Interviewer: The target is a tetratricopeptide repeat protein from Acidobacteriota.

Target sequence: MLTQFLEQNPNDAFARYGLAMEYSNLGQTETALQQFSRLLELHPDYTNGYFMAAQTLAKAERNEEARAMLQKGLESARRTGNRHAQSEMQAMLDELS

Starting binder: SGRERGIRLARLLLRQPRLSPEARAKLRRILEELERRARAGDDRGASEFEAAAAVAIVRAMRRISR

Designer: Every structure and outcome here is a computed prediction, with no measurement behind it.

Interviewer: The first design has phenylalanine in place of the binder's Met61, a third-helix residue that rests against target Leu2 and Phe5 and shares a backbone hydrogen bond with Met1. Gain, loss or no change against the starting reference?

Designer: A predicted loss. Phenylalanine keeps only Leu2, and binder Arg62 and Ile64 lose their contacts with Leu2 and Met1. A rigid ring probably fits here less well than flexible methionine.

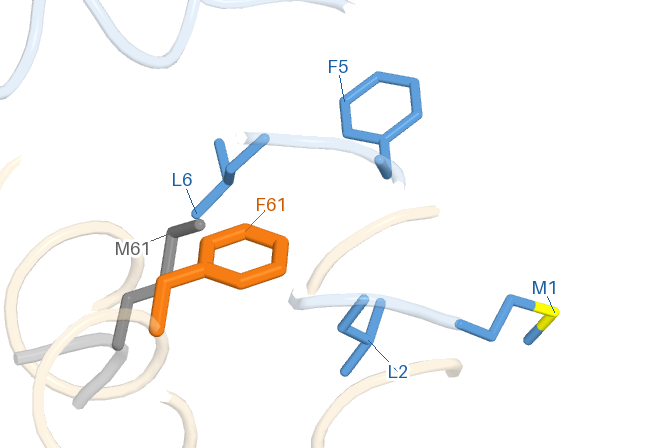
Phenylalanine in place of Met61 near target Met1, Leu2 and Phe5, with the old side chain gray, the new one orange and the target blue. In every panel, a dashed line is a polar contact in that particular model; a bond that most other predictions lack is treated as absent in the text.

Interviewer: Does leucine in place of that same Met61 hurt binding, together with arginine in place of Ile7, a first-helix residue with no steady target contact?

Designer: Yes, it hurts predicted binding. Leucine reaches target Met1, Leu2 and Phe5, but the backbone hydrogen bond goes, as does binder Leu13's contact with Met1. Either change could be responsible.

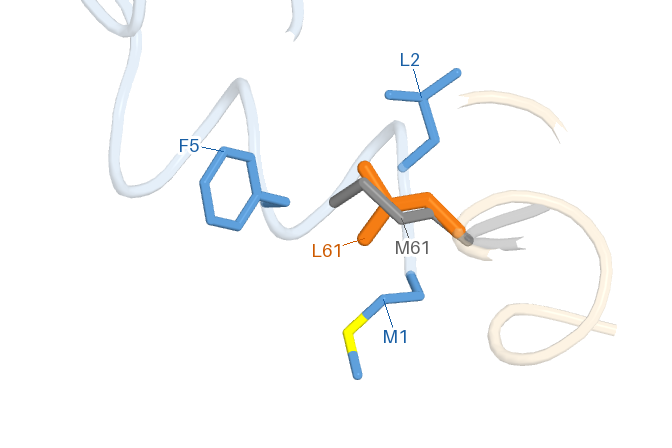
Leucine in place of Met61, beside target Met1, Leu2 and Phe5.

Interviewer: The binder's loop residue Asp43 lies against target His84 and makes a backbone hydrogen bond to it. Does binding survive lysine in place of Asp43 intact?

Designer: No, it is predicted to weaken. Lysine only grazes His84, and Met61's distant backbone bond disappears too. A positive charge may suit the histidine less well.

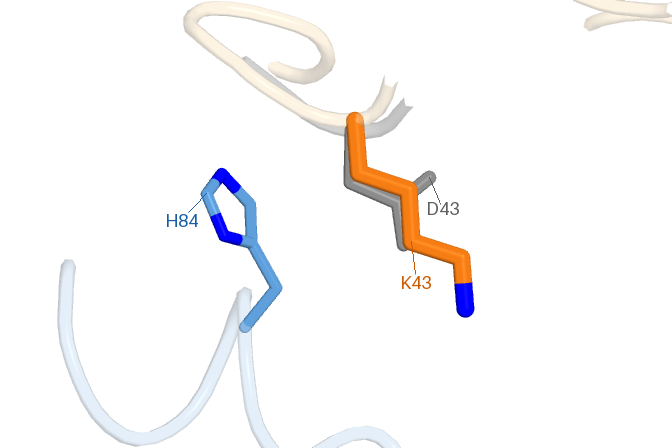
Lysine in place of Asp43, with target His84.

Interviewer: Next come glutamine in place of Glu48 and glutamine in place of Arg59, both in the binder's third helix. Glu48 brushes target Met52, and Arg59 forms a salt bridge with Glu22. Does this design bind more tightly than the reference?

Designer: Yes, more tightly in the prediction, so it becomes the reference. Gln48 still only brushes Met52, and Gln59 gives up the bridge. The contacts don't explain the gain, and neither change can take sole credit.

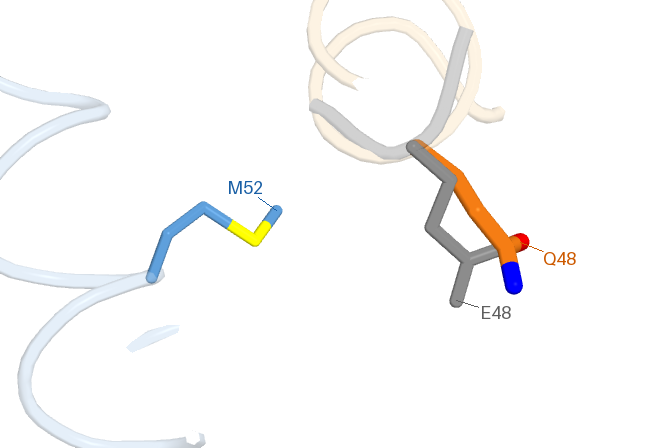
Glutamine in place of Glu48, near target Met52.

Interviewer: Binder Ser47, early in that helix, hydrogen-bonds to target Asn48 and Glu88 and touches Phe51. Does alanine in place of Ser47 make the association less stable?

Designer: No, the modelled association becomes more stable, and alanine is carried forward. It nestles against Asn48, Phe51 and Met52, with a backbone hydrogen bond to Tyr17. Among the neighboring shifts, binder Arg44 gains His84 and Gln48 settles on Met52. This partly hydrophobic patch seems to prefer a methyl group to a hydroxyl.

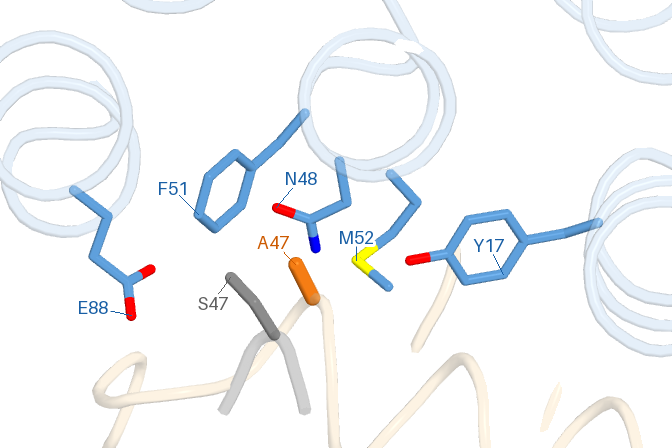
Alanine in place of Ser47, among target Tyr17, Asn48, Phe51, Met52 and Glu88.

Interviewer: Gain, loss or no change from isoleucine in place of Ala52, a third-helix binder residue without steady target contact?

Designer: Essentially no predicted change, so the reference stands. Isoleucine finds no steady partner either, which probably leaves its extra bulk unused.

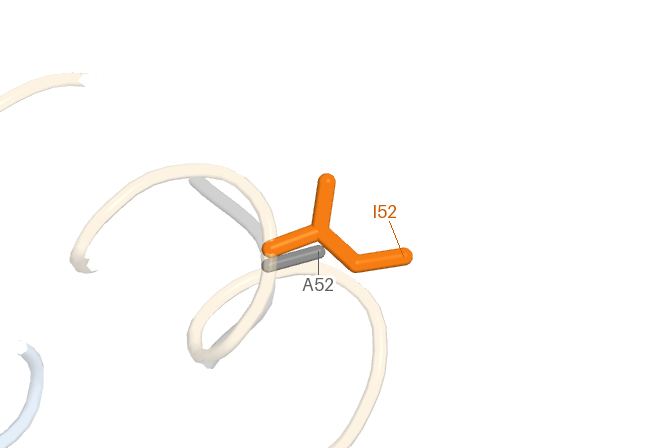
Isoleucine in place of Ala52, with no target residue close enough to draw.

Interviewer: Binder Leu13, in the first helix, touches target Met1, and Gln48 touches Met52. Does combining tyrosine in place of Leu13 with asparagine in place of Gln48 hurt binding?

Designer: Yes, it hurts predicted binding badly. The binder's placement becomes uncertain, so there are no reliable contacts to read and no way to divide the blame.

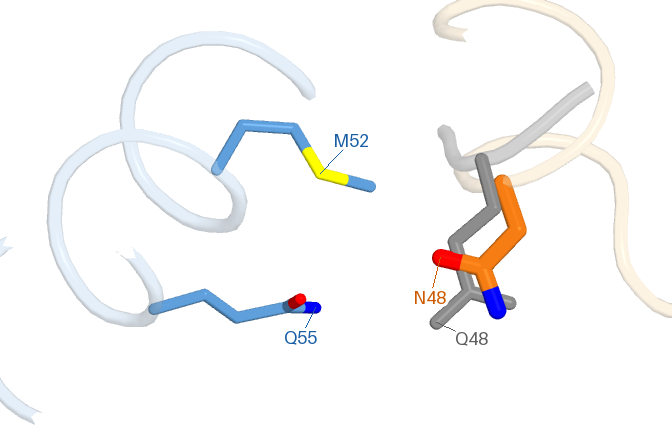
Asparagine in place of Gln48, with target Met52 and Gln55.

Interviewer: Does binding survive glutamate in place of Asp43 and serine in place of Ala47 intact? Those binder residues currently touch the target's His84 and its patch around Phe51, respectively.

Designer: No, it weakens in the prediction. Glu43 makes a backbone bond to His84, and serine recovers its bonds to Asn48 and Glu88, but binder positions 47 and 48 both lose Met52. That fits the earlier preference for alanine, though glutamate may contribute.

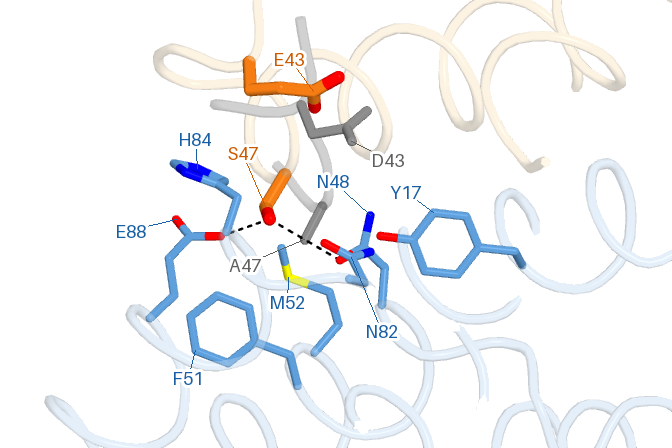
Serine in place of Ala47 and glutamate in place of Asp43, with target Asn48, Phe51, His84 and Glu88.

Interviewer: Now the binder has glutamate in place of Arg28, a second-helix residue with no steady target contact, and arginine in place of Gln59, which grazes target Glu22. Does it bind more tightly than the reference?

Designer: No, it is expected to bind about as tightly, and neither change is kept. Glu28 makes no steady contact, while Arg59 restores the salt bridge. That bridge seems worth little, unless the other change masks it.

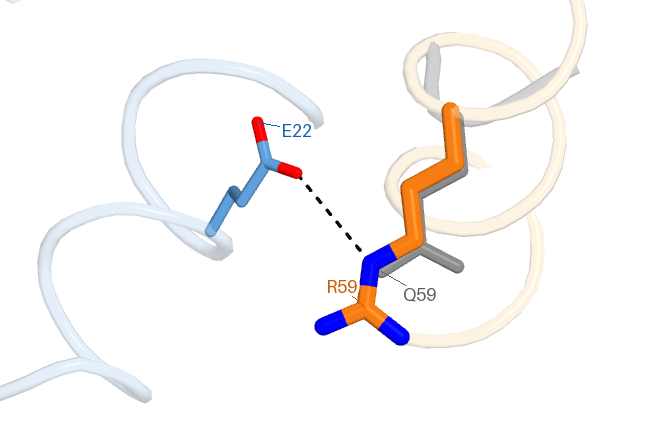
Arginine in place of Gln59, beside target Glu22.

Interviewer: Gly2, at the start of the binder's first helix, makes only slight contact with target Phe14 and Tyr46. Does alanine in place of Gly2 make the association less stable?

Designer: Yes, the computed association becomes less stable. Alanine does rest against Tyr46, so the contacts offer no clear explanation.

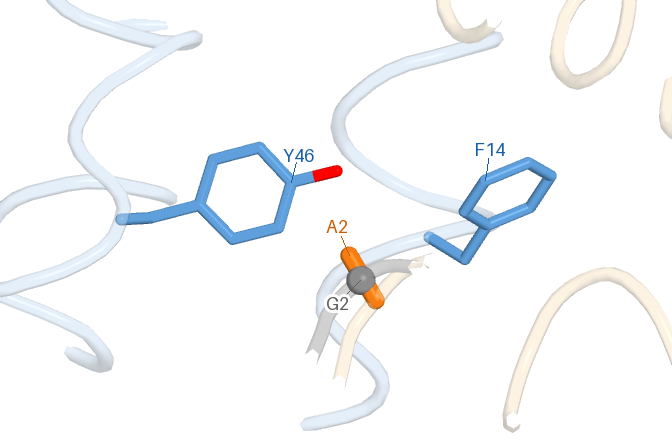
Alanine in place of Gly2, near target Phe14 and Tyr46.

Interviewer: Gain, loss or no change from glutamate in place of Arg8, another first-helix binder residue, with no steady target contact?

Designer: A predicted gain, and this is the new reference. Glu8 has no steady contact either, but binder Arg5 now pairs with target Asp12, and Ser65 hydrogen-bonds to Met1's backbone. The effect looks indirect, perhaps through reduced repulsion within an arginine-rich helix.

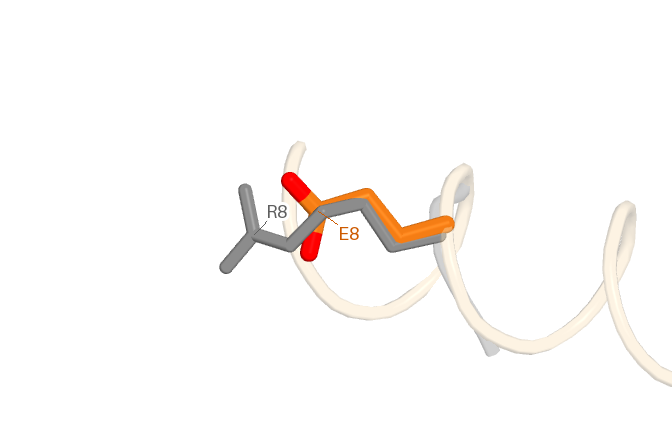
Glutamate in place of Arg8, with no target residue near enough to show.

Interviewer: In the binder's third helix, Gln48 touches target Met52, and Ala51 touches Tyr17 and Met21. Does phenylalanine in place of Gln48, with valine in place of Ala51, hurt binding?

Designer: Yes, predicted binding falls sharply. Phe48 adds target Phe51 and Val51 adds Met52, but binder Ala47, Ala54 and Val55 lose Met52, Tyr17 and Gly18, respectively. Together, the larger side chains may prop the helix away.

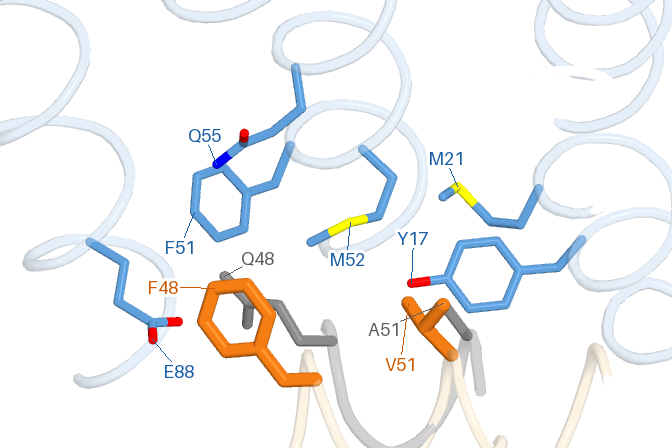
Phenylalanine in place of Gln48 and valine in place of Ala51, with target Tyr17, Met21, Phe51 and Met52.

Interviewer: Binder Ala47 still sits against target Asn48, Phe51 and Met52 and bonds to Tyr17. Does binding survive lysine in place of Ala47 intact?

Designer: No, it is predicted to weaken greatly. Lysine forms a salt bridge with Glu88, but the Tyr17 bond goes, binder Asp43 and Arg44 lose His84, and Gln48 loses Met52. The site probably lacks room for a long, charged side chain.

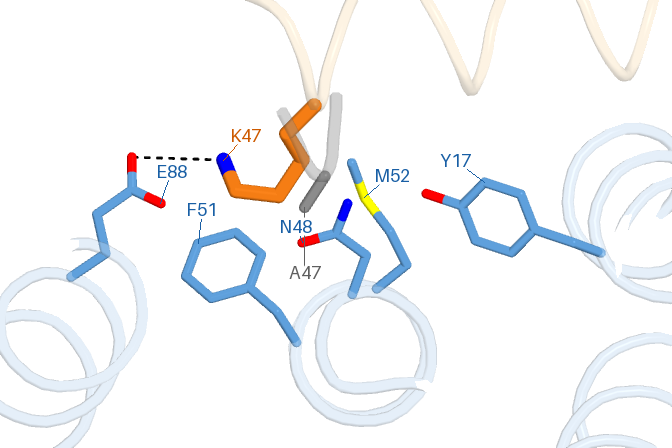
Lysine in place of Ala47, with target Tyr17, Asn48, Phe51, Met52 and Glu88.

Interviewer: Binder Arg5, in the first helix, pairs with target Asp12 and lies on Phe14, while Asp43 touches His84. With lysine in place of Arg5 and glutamine in place of Asp43, is binding tighter than the reference's?

Designer: No, far less tight in the prediction. Lysine keeps the salt bridge and Phe14, and glutamine keeps His84, so the contacts don't account for so large a drop. Either change could matter.

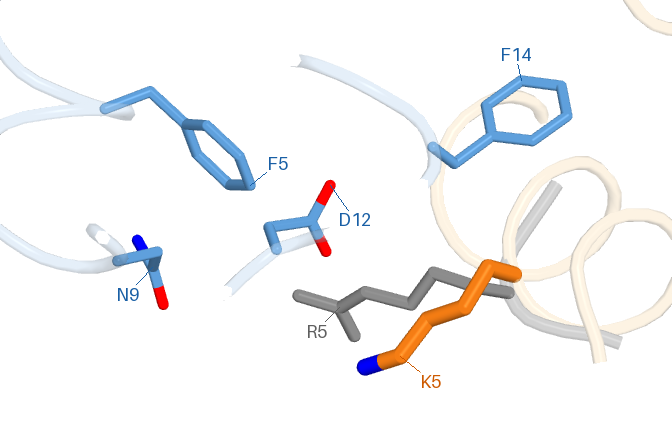
Lysine in place of Arg5, near target Asp12 and Phe14.

Interviewer: Val55, midway along the binder's third helix, meets target Gly18, Met21 and Glu22. Does isoleucine in place of Val55 make the association less stable?

Designer: No, modelled stability is about the same, and valine stays. Isoleucine keeps Met21 and Glu22 but loses Gly18. The extra carbon seems tolerated without adding anything.

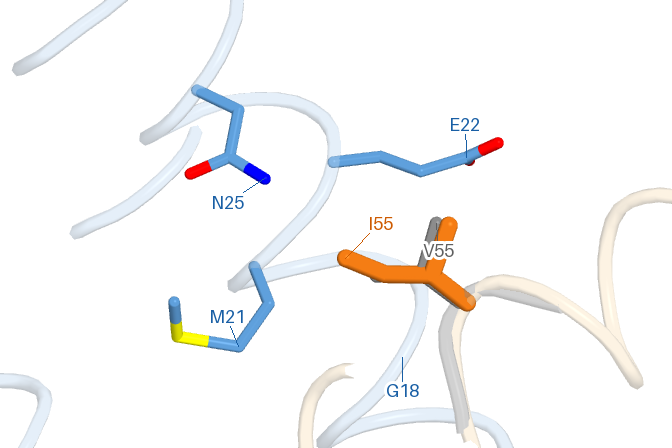
Isoleucine in place of Val55, with target Gly18, Met21 and Glu22.

Interviewer: Gain, loss or no change from proline in place of the binder's Ala47, in that patch of target Tyr17, Asn48, Phe51 and Met52?

Designer: A predicted loss. Proline keeps all of alanine's partners, but binder Arg44 loses His84 and Ser65 no longer rests against Met1. Its ring may constrain the start of the helix awkwardly.

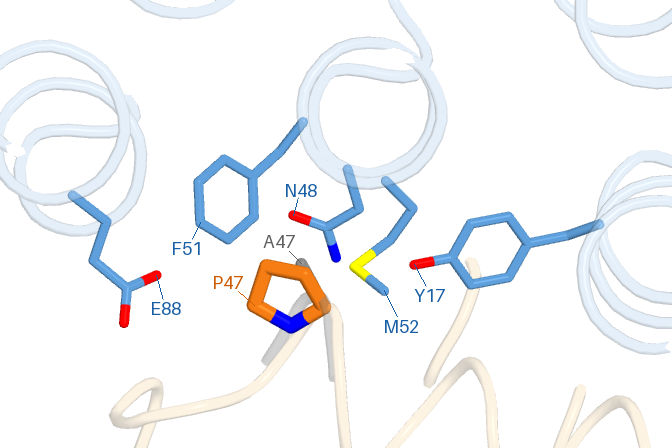
Proline in place of Ala47, among target Tyr17, Asn48, Phe51 and Met52.

Interviewer: Which design comes out best?

Designer: The one with glutamate in place of Arg8, alanine in place of Ser47, and glutamine in place of both Glu48 and Arg59. It is predicted to bind far better than the start, with a confidently modelled interface.

Final binder: SGRERGIELARLLLRQPRLSPEARAKLRRILEELERRARAGDDRGAAQFEAAAAVAIVQAMRRISR

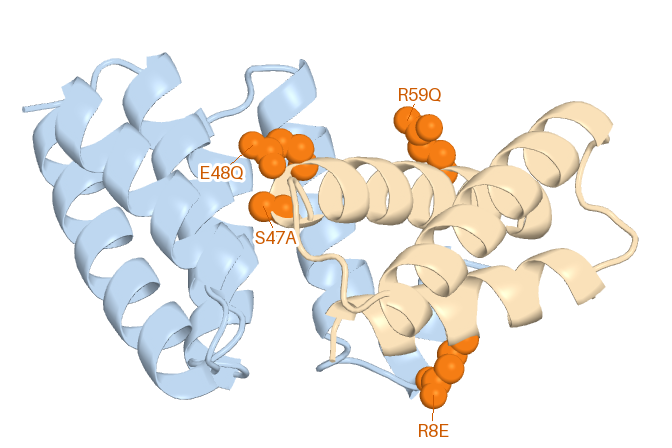
The whole final complex, with the target pale blue, the binder pale orange and the changed side chains as orange spheres.

Interviewer: What does this target want from a binder?

Designer: The predictions favor a closely fitting third helix with small, nonpolar side chains. Binder Ala47 meets the target's Phe51 and Met52 patch, where alanine beats serine, proline and lysine. Ala51, Ala54, Val55, Ile57 and Val58 cover the target's stretch from Phe14 to Glu22. Flexible Met61, helped by Leu9, Leu12, Leu13 and Ile64, holds the target's Met1, Leu2 and Phe5.

At the edges, the favored design pairs binder Arg5 with target Asp12 and Arg62 with Glu22, sets Asp43 and Arg44 beside His84, and has Gln48 on Met52. It also keeps Gly2 and benefits from Glu8. The predictions argue against an aromatic ring at binder position 61, lysine at 43 or 47, and enlarging 48 and 51 together. Here, an extra salt bridge or hydrogen bond appears to count for less than a close fit.